An exposed β-strand poses a particular chemical problem for a binder. Its backbone offers hydrogen bonds only to a partner in close register, while its side chains mix nonpolar surface, which favors burial, with charges that are costly to take out of water. The site considered here, on the bacterial probable dual-specificity RNA methyltransferase RlmN, presented such a strand amid loops and helices.

The target sequence was: MNILSLREDELIKILLKRDFKAFRVKQIFEWIYQKKASSFDEMTNLPLDIRSFLNKNFKLYSLKLKDKQISIDEETKKYLFELEDGYLIETVLILSEKRRTICVSTQVGCSIRCTFCASGKKGFFRDLKAFEIIEQIIHITKDTNQSPTHIVFMGMGEPLLNLDELVRSIEIISHEKYLKISQRRITISTVGVLENIKKLKEKNLKCNLALSLHAPTDEIRNKIMPYTKKYKLKDILKELQSYQDKTKRDISFEYILIENINDSLSHAKELFYLLKNFQCSINLIPYNPIDGLNYKRPQNDRIKKFKSYLIAQKLNVFQRYSKGNDISASCGQLALRDKSNIL

The starting minibinder was: QSKYRGKRFEIEFVDEETGARFKIVYDEGGLKFMRLSFPFSPSLRKYEKALLKAAKKLKKALEEDNEEEVEKYYEELRKEFLAMVEEYKKEQQ

A model of the two together, with the target as the first chain:
């Protein structure tokens, strides 16, 4: 049993059944979540009998690091983790002068199956448990000896289709007893799972939201993101406005520019009309080619014209250069690894 | 003709006893650094930093087509990899 799968009250019950004191749970969780202990034996303020009990009855951490790739500029690190059941996930650390951002995965594979992205190509196997989400953060914190400043749920999977485990993870990430990363520093990316955006509001979470928009119209969006046929963009935008009105958090729109699909000036005009009355930022991301897919990055002059049009219309537009392309750690490049990919 | 400049260059070290691996690829687009074989720990962090520092020096030597510095920093990489493997073996005891 993984001890990180337990809530405080659950571990308290287990300890009381063995005649240990309930306050020991606070000590154990401080060692795990705040000190990031590597073993129960490191928990030296615990008596030997409780450390022996923990070693006999629990596992500390289930994720195993299989591979680590580092860009030469040291701005990006990609971690390949093996889960207990042998599946593989990728997690990315992105560094800048003021930020240490962990790009966290929430599913094995991706249930959305976008046509342009690596995780959509291989399909979906399961949701991650909250402890599997949290361990990505703990492991990277230990590896770098520095806490992250920001968390983005932009790795493998659709976070809002793993809602309960996502919410539990955010509680652990943001609570003063645990990882202490403010929710204003947490961004949830979604394709617009409308019913679960509503549920986030009901739970009083105040994380930032990013919409994986990628197209200026439902017609184009449904072709490259077939899952989105379930929802009209108009309805998604209405719900995002309602979320912003309640939470006062940033809303951003992610738009991958793909040659001859969504990159024309006509598409930029449609994007303007879609977003002109919304207070937002737009992140333009030129496509990074992926082996086995026939999508291409637009020419630089087309990217510039698209961006310049939107800026001239007074939209808040950023062009994001993909960090970590040399190690395949950019947006849309994370991929499900085959369990038999040794040799 | 240039021996190194403008060419793709790849280095890989493998310890057969542990299966530990270090790999870098140099080209015009960047560097990859891969470790395949063991849990990361605080004691290994300094070796990772030293490997990356040596890799940057080697990249510069390759770009300058400086054979003497290429050999120097290749050997520095090799020495740091071996030291990292020895530290990893100690942690397995």
């Amino acid at each position: 049993m993984n001890i990180l799968s337990l809530r405080e009250d659950e571990l308290i019950k287990i300890l009381l059944k063995r005649d240990f004191k309930a306050f020991r749970v606070k000590q154990i969780f401080e060692w795990i979540y705040q000190k990031k202990a590597s073993s129960f034996d490191e928990m030296t303020n615990l008596p030997l009998d409780i450390r022996s009990f923990l070693n006999k009855n629990f596992k500390l951490y289930s994720l195993k690091l299989k591979d680590k790739q580092i860009s030469i500029d040291e701005e990006t690190k990609k971690y390949l983790f093996e889960l207990e059941d042998g599946y593989l996930i990728e997690t990315v650390l992105i560094l800048s002068e003021k930020r240490r951002t962990i790009c966290v995965s929430t599913q094995v594979g991706c249930s959305i199956r976008c046509t342009f992205c690596a995780s959509g190509k291989k399909g979906f196997f399961r949701d991650l448990k909250a402890f599997e989400i949290i361990e990505q953060i703990i492991h990277i914190t230990k590896d770098t000896n520095q806490s992250p400043t920001h968390i983005v749920f932009m790795g493998m999977g659709e976070p809002l289709l793993n809602l309960d485990e996502l919410v539990r993870s955010i509680e652990i990430i943001s609570h003063e007893k645990y990882l202490k990363i403010s929710q204003r520093r947490i961004t949830i990316s979604t394709v617009g799972v409308l019913e679960n955006i509503k549920k986030l509001k009901e739970k009083n979470l105040k994380c930032n939201l990013a919409l994986s928009l990628h197209a200026p119209t439902d017609e184009i969006r449904n072709k490259i993101m077939p899952y989105t046929k379930k929802y009209k963009l108009k309805d998604i935008l209405k719900e995002l406005q309602s979320y912003q009105d309640k939470t006062k958090r940033d809303i951003s729109f992610e738009y991958i520019l793909i040659e001859n699909i969504n990159d024309s000036l006509s598409h930029a005009k449609e994007l303007f009309y879609l977003l002109k009355n919304f207070q937002c930022s737009i992140n333009l991301i030129p496509y990074n080619p992926i082996d086995g897919l026939n999508y291409k990055r637009p020419q630089n002059d087309r990217i510039k014209k698209f961006k310049s049009y939107l800026i001239a219309q007074k939209l808040n537009v950023f062009q994001r250069y993909s960090k970590g392309n040399d190690i395949s750690a950019s947006c849309g490049q994370l991929a499900l690894r085959d369990k038999s990919n040794i040799l | 003709q240039s021996k190194y400049r403008g060419k793709r260059f790849e280095i890989e070290f493998v310890d057969e006893e542990t299966g530990a691996r270090f790999k870098i690829v140099y080209d015009e687009g960047g560097l990859k650094f891969m470790r395949l074989s063991f849990p990361f720990s605080p004691s290994l962090r300094k070796y990772e930093k030293a490997l990356l520092k040596a890799a940057k020096k080697l990249k510069k030597a390759l770009e300058e087509d400086n054979e003497e510095e290429v050999e120097k920093y290749y050997e520095e990489l090799r020495k740091e990899f071996l030291a990292m493997v020895e530290e990893y073996k100690k942690e397995q005891q």

Every structure was computed, and every statement about binding was drawn from those models, with no measurement behind it. At the outset, binder L31 lay against target I72, binder F40 met target D143, and binder E48 formed salt bridges with target K68 and K77. Each mutant was made by changing the current lead, meaning the best binder up to that point, and was compared with it.

The change L31->S, in the binder's third strand, improved predicted binding. Leucine had rested on target I72, whereas serine lay at the edge of target D326. A small hydroxyl side chain plausibly suited this polar neighborhood better, although so light a contact hardly explained the gain. This mutant became the current lead.

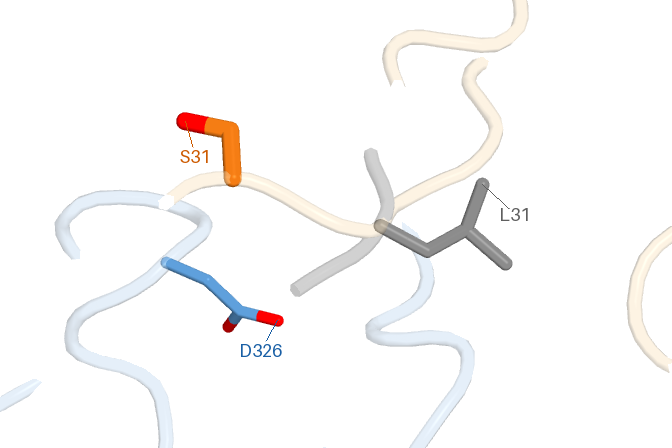
L31->S near target D326, with the old binder overlaid on the new pose; the old side chain is gray, the new one orange and target residues blue. Each close-up shows one of several predicted models, with close polar atoms joined by dashes; the discussion ignores those that don't recur across predictions.

P39->E, in the loop after that strand, was predicted to be deleterious. Proline had grazed target L65, and glutamate only brushed target K64 and L65, while binder S37 lost its hydrogen bond to target D67. Removing the rigid proline ring may have loosened the end of the strand in this design. Proline was retained.

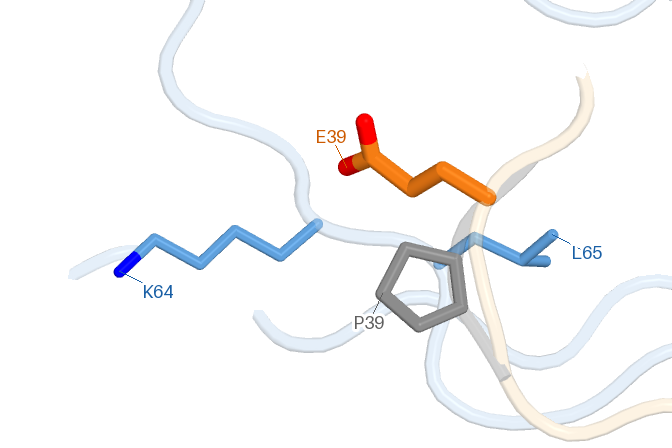
P39->E beside target K64 and L65.

Together, F33->Y in the third strand and F38->L in the following loop were favored by the calculation. Tyrosine kept the ring's contact with target I327 and added target Q69; leucine, like its predecessor, scarcely reached target L65. Binder R45 also regained a contact with target N145. Neither change could be credited separately, and both were carried forward.

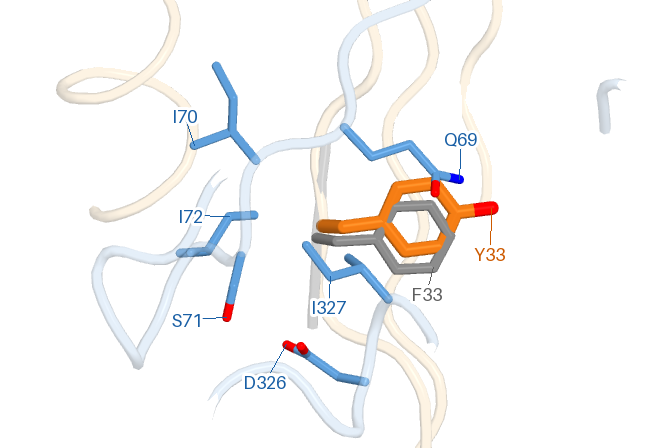
F33->Y among target residues including Q69 and I327.

With L36->W in the third strand, predicted binding was much weaker. Tryptophan preserved the backbone hydrogen bond to target K68 and also lay against that residue. However, binder K32 lost its backbone bond to target I72, binder M34 its packing with target I70, and binder S37 its bond to target D67. The bulky indole probably disturbed the strand pairing, outweighing new helix contacts with target E74. Leucine stayed.

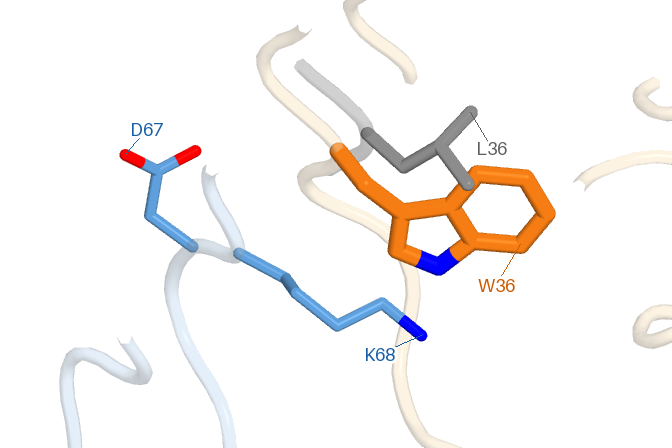
L36->W alongside target D67 and K68.

Y26->I, in the second strand, was predicted to be beneficial. Tyrosine had made no consistent contact, but isoleucine reached target I72, a natural partner for a branched hydrocarbon. Binder K59 also closed on I72, while binder S31 settled against target D326 and binder F40 against target H139. The smaller side chain may have allowed a closer fit overall. This mutant became the current lead.

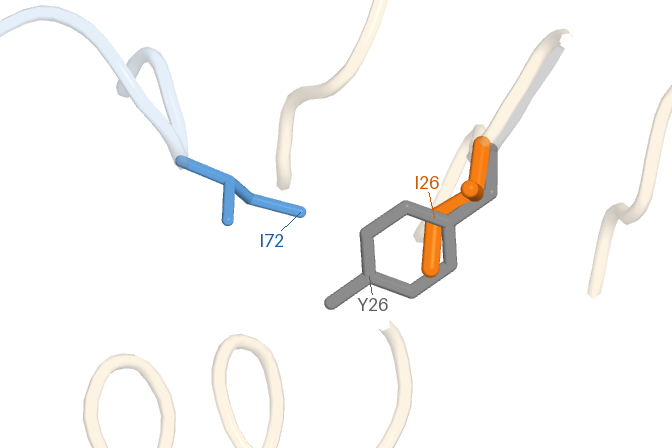
Y26->I shown with target I72.

The paired loop changes E28->P and P39->E left predicted binding essentially unchanged. Position 28 engaged the target in neither form, and position 39 stayed on the fringe of target L65. Binder F40 and K59 lost contact with target H139 and I72, respectively. The contacts did not explain why E39 was now tolerated; either P28 or the intervening changes could have mattered. The pair was not adopted.

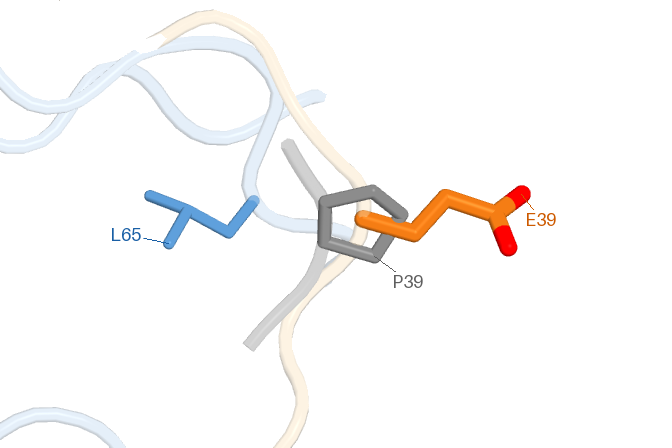
P39->E next to target L65.

Combining K32->S in the third strand with F40->M in the loop reduced predicted binding. Serine maintained the backbone bond to target I72 and packed there, while binder I26 and K59 drew away from it. Phenylalanine had covered target H139, K142 and D143; methionine kept only D143 and added target L65. A flexible chain may have covered that helical surface less well than a ring. Both changes were discarded.

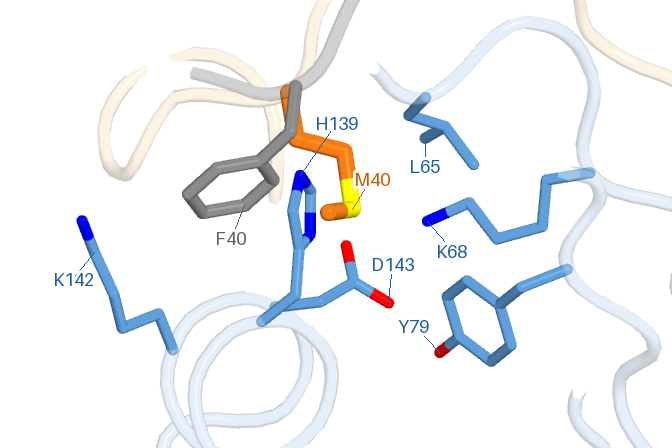
F40->M amid target residues including L65, H139, K142 and D143.

L36->I was predicted to be neutral. The backbone hydrogen bond to target K68 persisted, and the other contacts were undisturbed. This strand position apparently worked through its main chain, accepting an isomer of leucine where the much larger tryptophan had fitted poorly. The current lead kept L36.

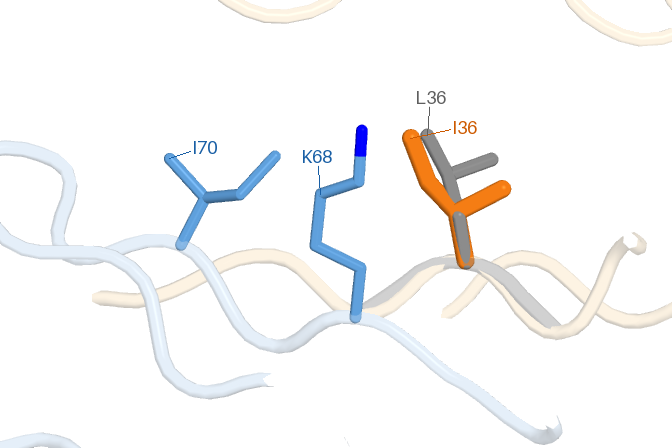
L36->I with target K68 and I70.

On its own, K32->S was tolerated in the calculation. Serine again kept the backbone bond and packed against target I72, as binder I26 and K59 lost their contacts there. Since this rearrangement carried no evident cost alone, F40->M was the likelier source of the earlier double mutant's decline. Lysine remained in place.

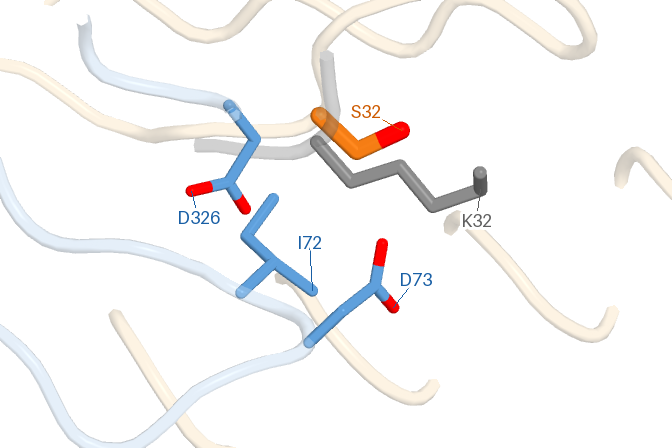
K32->S near target I72, D73 and D326.

Predicted binding was also unchanged by K56->R, in the binder's first helix. Lysine had simply leaned on target I72. Arginine did the same, and its guanidinium group added a hydrogen bond to the I72 backbone and a salt bridge with target E75. Such polar interactions may only have repaid the cost of displacing water. The change was not kept.

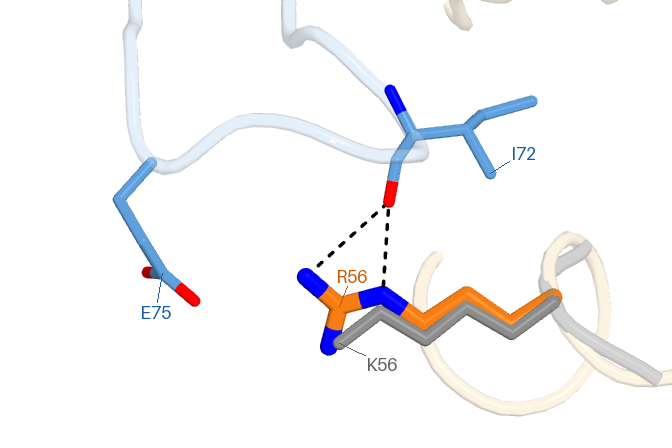
K56->R beside target I72 and E75.

K32->L was strongly disfavored by the calculation. Leucine retained the backbone bond and packed against target I72, while binder I26 lost that contact, much as with serine. In addition, binder S31 lost both its packing with target D326 and the hydrogen bond it made to that residue's backbone in the current lead. Disruption of this neighboring anchor offered a plausible reason for the large penalty, and the mutant was dropped.

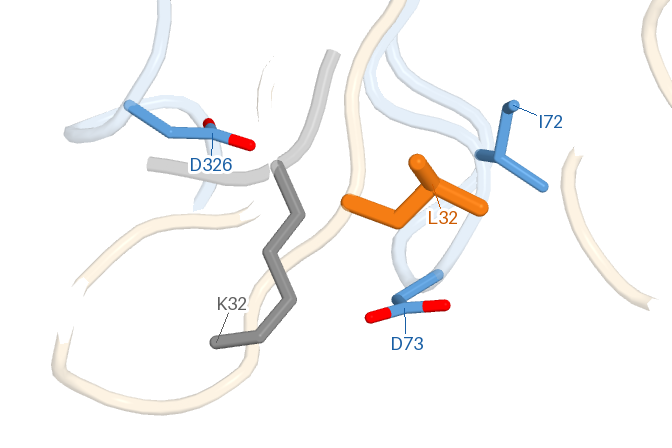
K32->L shown with target I72, D73 and D326.

F40->H in the loop, together with K59->D in the first helix, had little effect on predicted binding. Histidine lost target K142 but still covered H139 and D143, hydrogen-bonding to the latter. Aspartate gave up lysine's salt bridge with target D73 and only skirted target I72, which binder A55 also left. Binder L52 and K56 gained contacts with target E74. Gains and losses may have balanced, and the current lead stood.

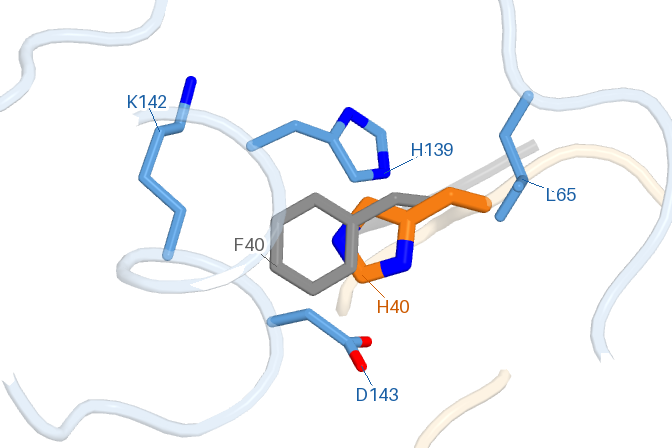
F40->H among target L65, H139, K142 and D143.

The mutant carrying R21->S in the second strand and Y33->E in the third showed weaker predicted binding. Serine forfeited only a marginal contact with target L343. Glutamate still met target Q69 and I327 and hydrogen-bonded to Q69, but binder K59 stopped packing against target I72 and D73 as binder L52 and K56 engaged target E74. A carboxylate near nonpolar I327 and acidic D326 of the target may have been unfavorable, although the two changes were not separated. Neither was retained.

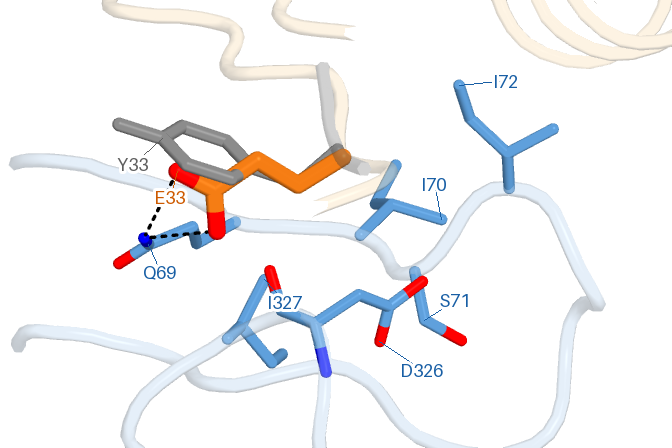
Y33->E with surrounding target residues, including Q69, D326 and I327.

K32->Y was predicted to be severely damaging. Tyrosine lay against target I72 but, unlike lysine, serine or leucine, made no backbone bond to it. Binder I26 lost target I72, binder Y33 lost target Q69, and binder S31 again lost its bond to target D326. Large hydrophobic side chains at position 32 thus seemed to distort this end of the strand, whereas slender lysine and small serine fitted. K32 was kept.

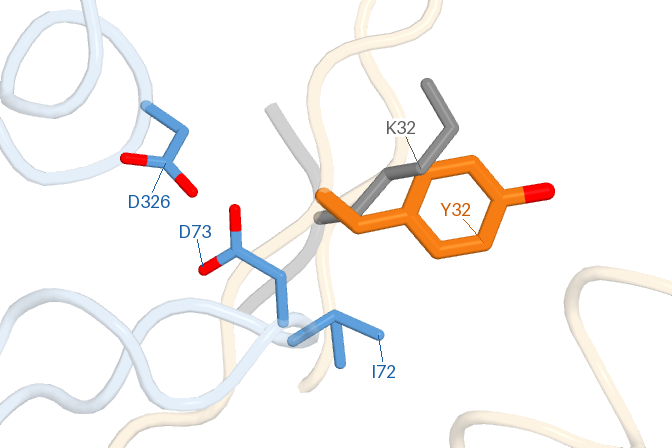
K32->Y beside target I72, D73 and D326.

When S31->R in the third strand accompanied K59->A in the first helix, predicted binding stayed about the same. Arginine remained against target D326 without serine's hydrogen bond. Alanine abandoned target I72 and D73, and binder I26 also left I72. Binder K32, however, took over the salt bridge to D73, which may have compensated. The current lead was not replaced.

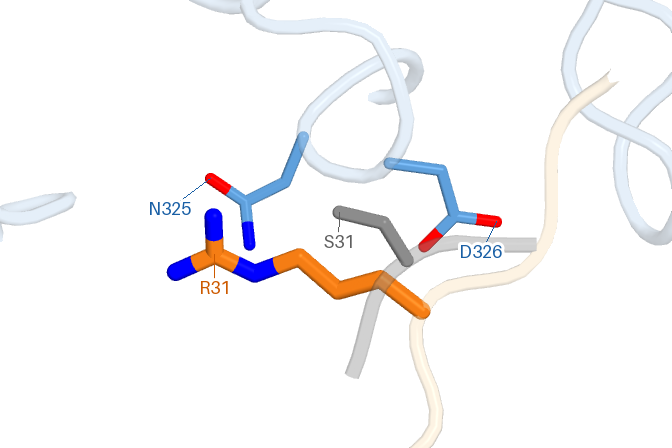
S31->R next to target N325 and D326.

The reversion Y33->F was neutral in the calculation. Phenylalanine contacted target Q69 and I327 just as tyrosine had, although binder K59 slipped from target I72. The hydroxyl therefore appeared dispensable in this background, raising the possibility that F38->L had contributed to the earlier joint improvement. Tyrosine was left in place.

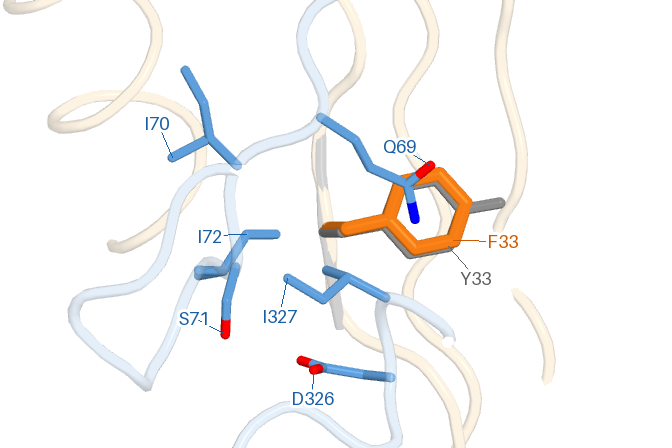
Y33->F among target residues including Q69 and I327.

The adjacent third-strand changes M34->V and R35->Y sharply reduced predicted binding. Valine kept the backbone bond to target I70 but lost methionine's packing there. Tyrosine still lay against target D67 and Q69, but replaced arginine's salt bridge to D67 with a hydrogen bond. Binder I26, S31 and Y33 each lost an interaction too, despite new helix contacts with target E74. The shorter side chain, the missing charge or both could have been responsible, and the pair was rejected.

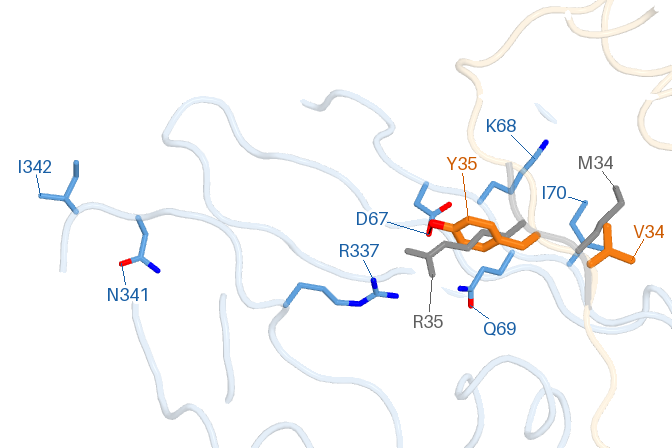
M34->V and R35->Y with target residues including D67, Q69, I70 and R337.

The best design overall was therefore the one obtained with Y26->I, which also carried L31->S, F33->Y and F38->L. Its predicted binding was far stronger than that of the starting minibinder, and its interface was modelled with confidence.

Its sequence was: QSKYRGKRFEIEFVDEETGARFKIVIDEGGSKYMRLSLPFSPSLRKYEKALLKAAKKLKKALEEDNEEEVEKYYEELRKEFLAMVEEYKKEQQ

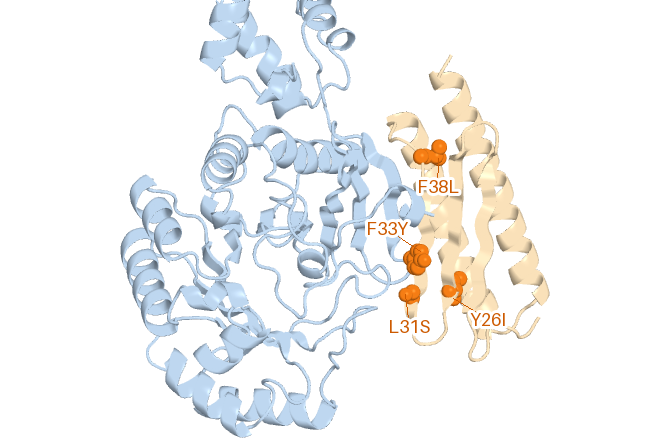
The whole final complex, with the target pale blue, the binder pale orange and the side chains that differ from the start as orange spheres.

Above all, the predictions favored an undisturbed strand pairing, with binder K32, M34 and L36 bonded to the backbones of target I72, I70 and K68. Along this strand, they favored serine over leucine at 31, beside target D326, and accepted lysine or serine at 32, tyrosine or phenylalanine at 33, and leucine or isoleucine at 36. Methionine at 34, against target I70, and arginine at 35, paired with target D67, were best preserved, though they were tested only together.

Around the strand, the favored design enclosed target I72 with binder I24, I26 and A55 and the side chains of K56 and K59, with isoleucine preferred to tyrosine at 26. A ring at binder position 40 appeared to suit target H139 and D143. Binder R45 bonded to the backbone of target K142 and D143, and binder E48 paired with target K68 and K77, but neither was varied. The calculations disfavored leucine or tyrosine at 32 and tryptophan at 36 and, less certainly, glutamate at 33 or 39 and methionine at 40. Extra polar contacts from the helix brought no predicted advantage in themselves, whereas every large loss came with disrupted interactions along the pairing strand.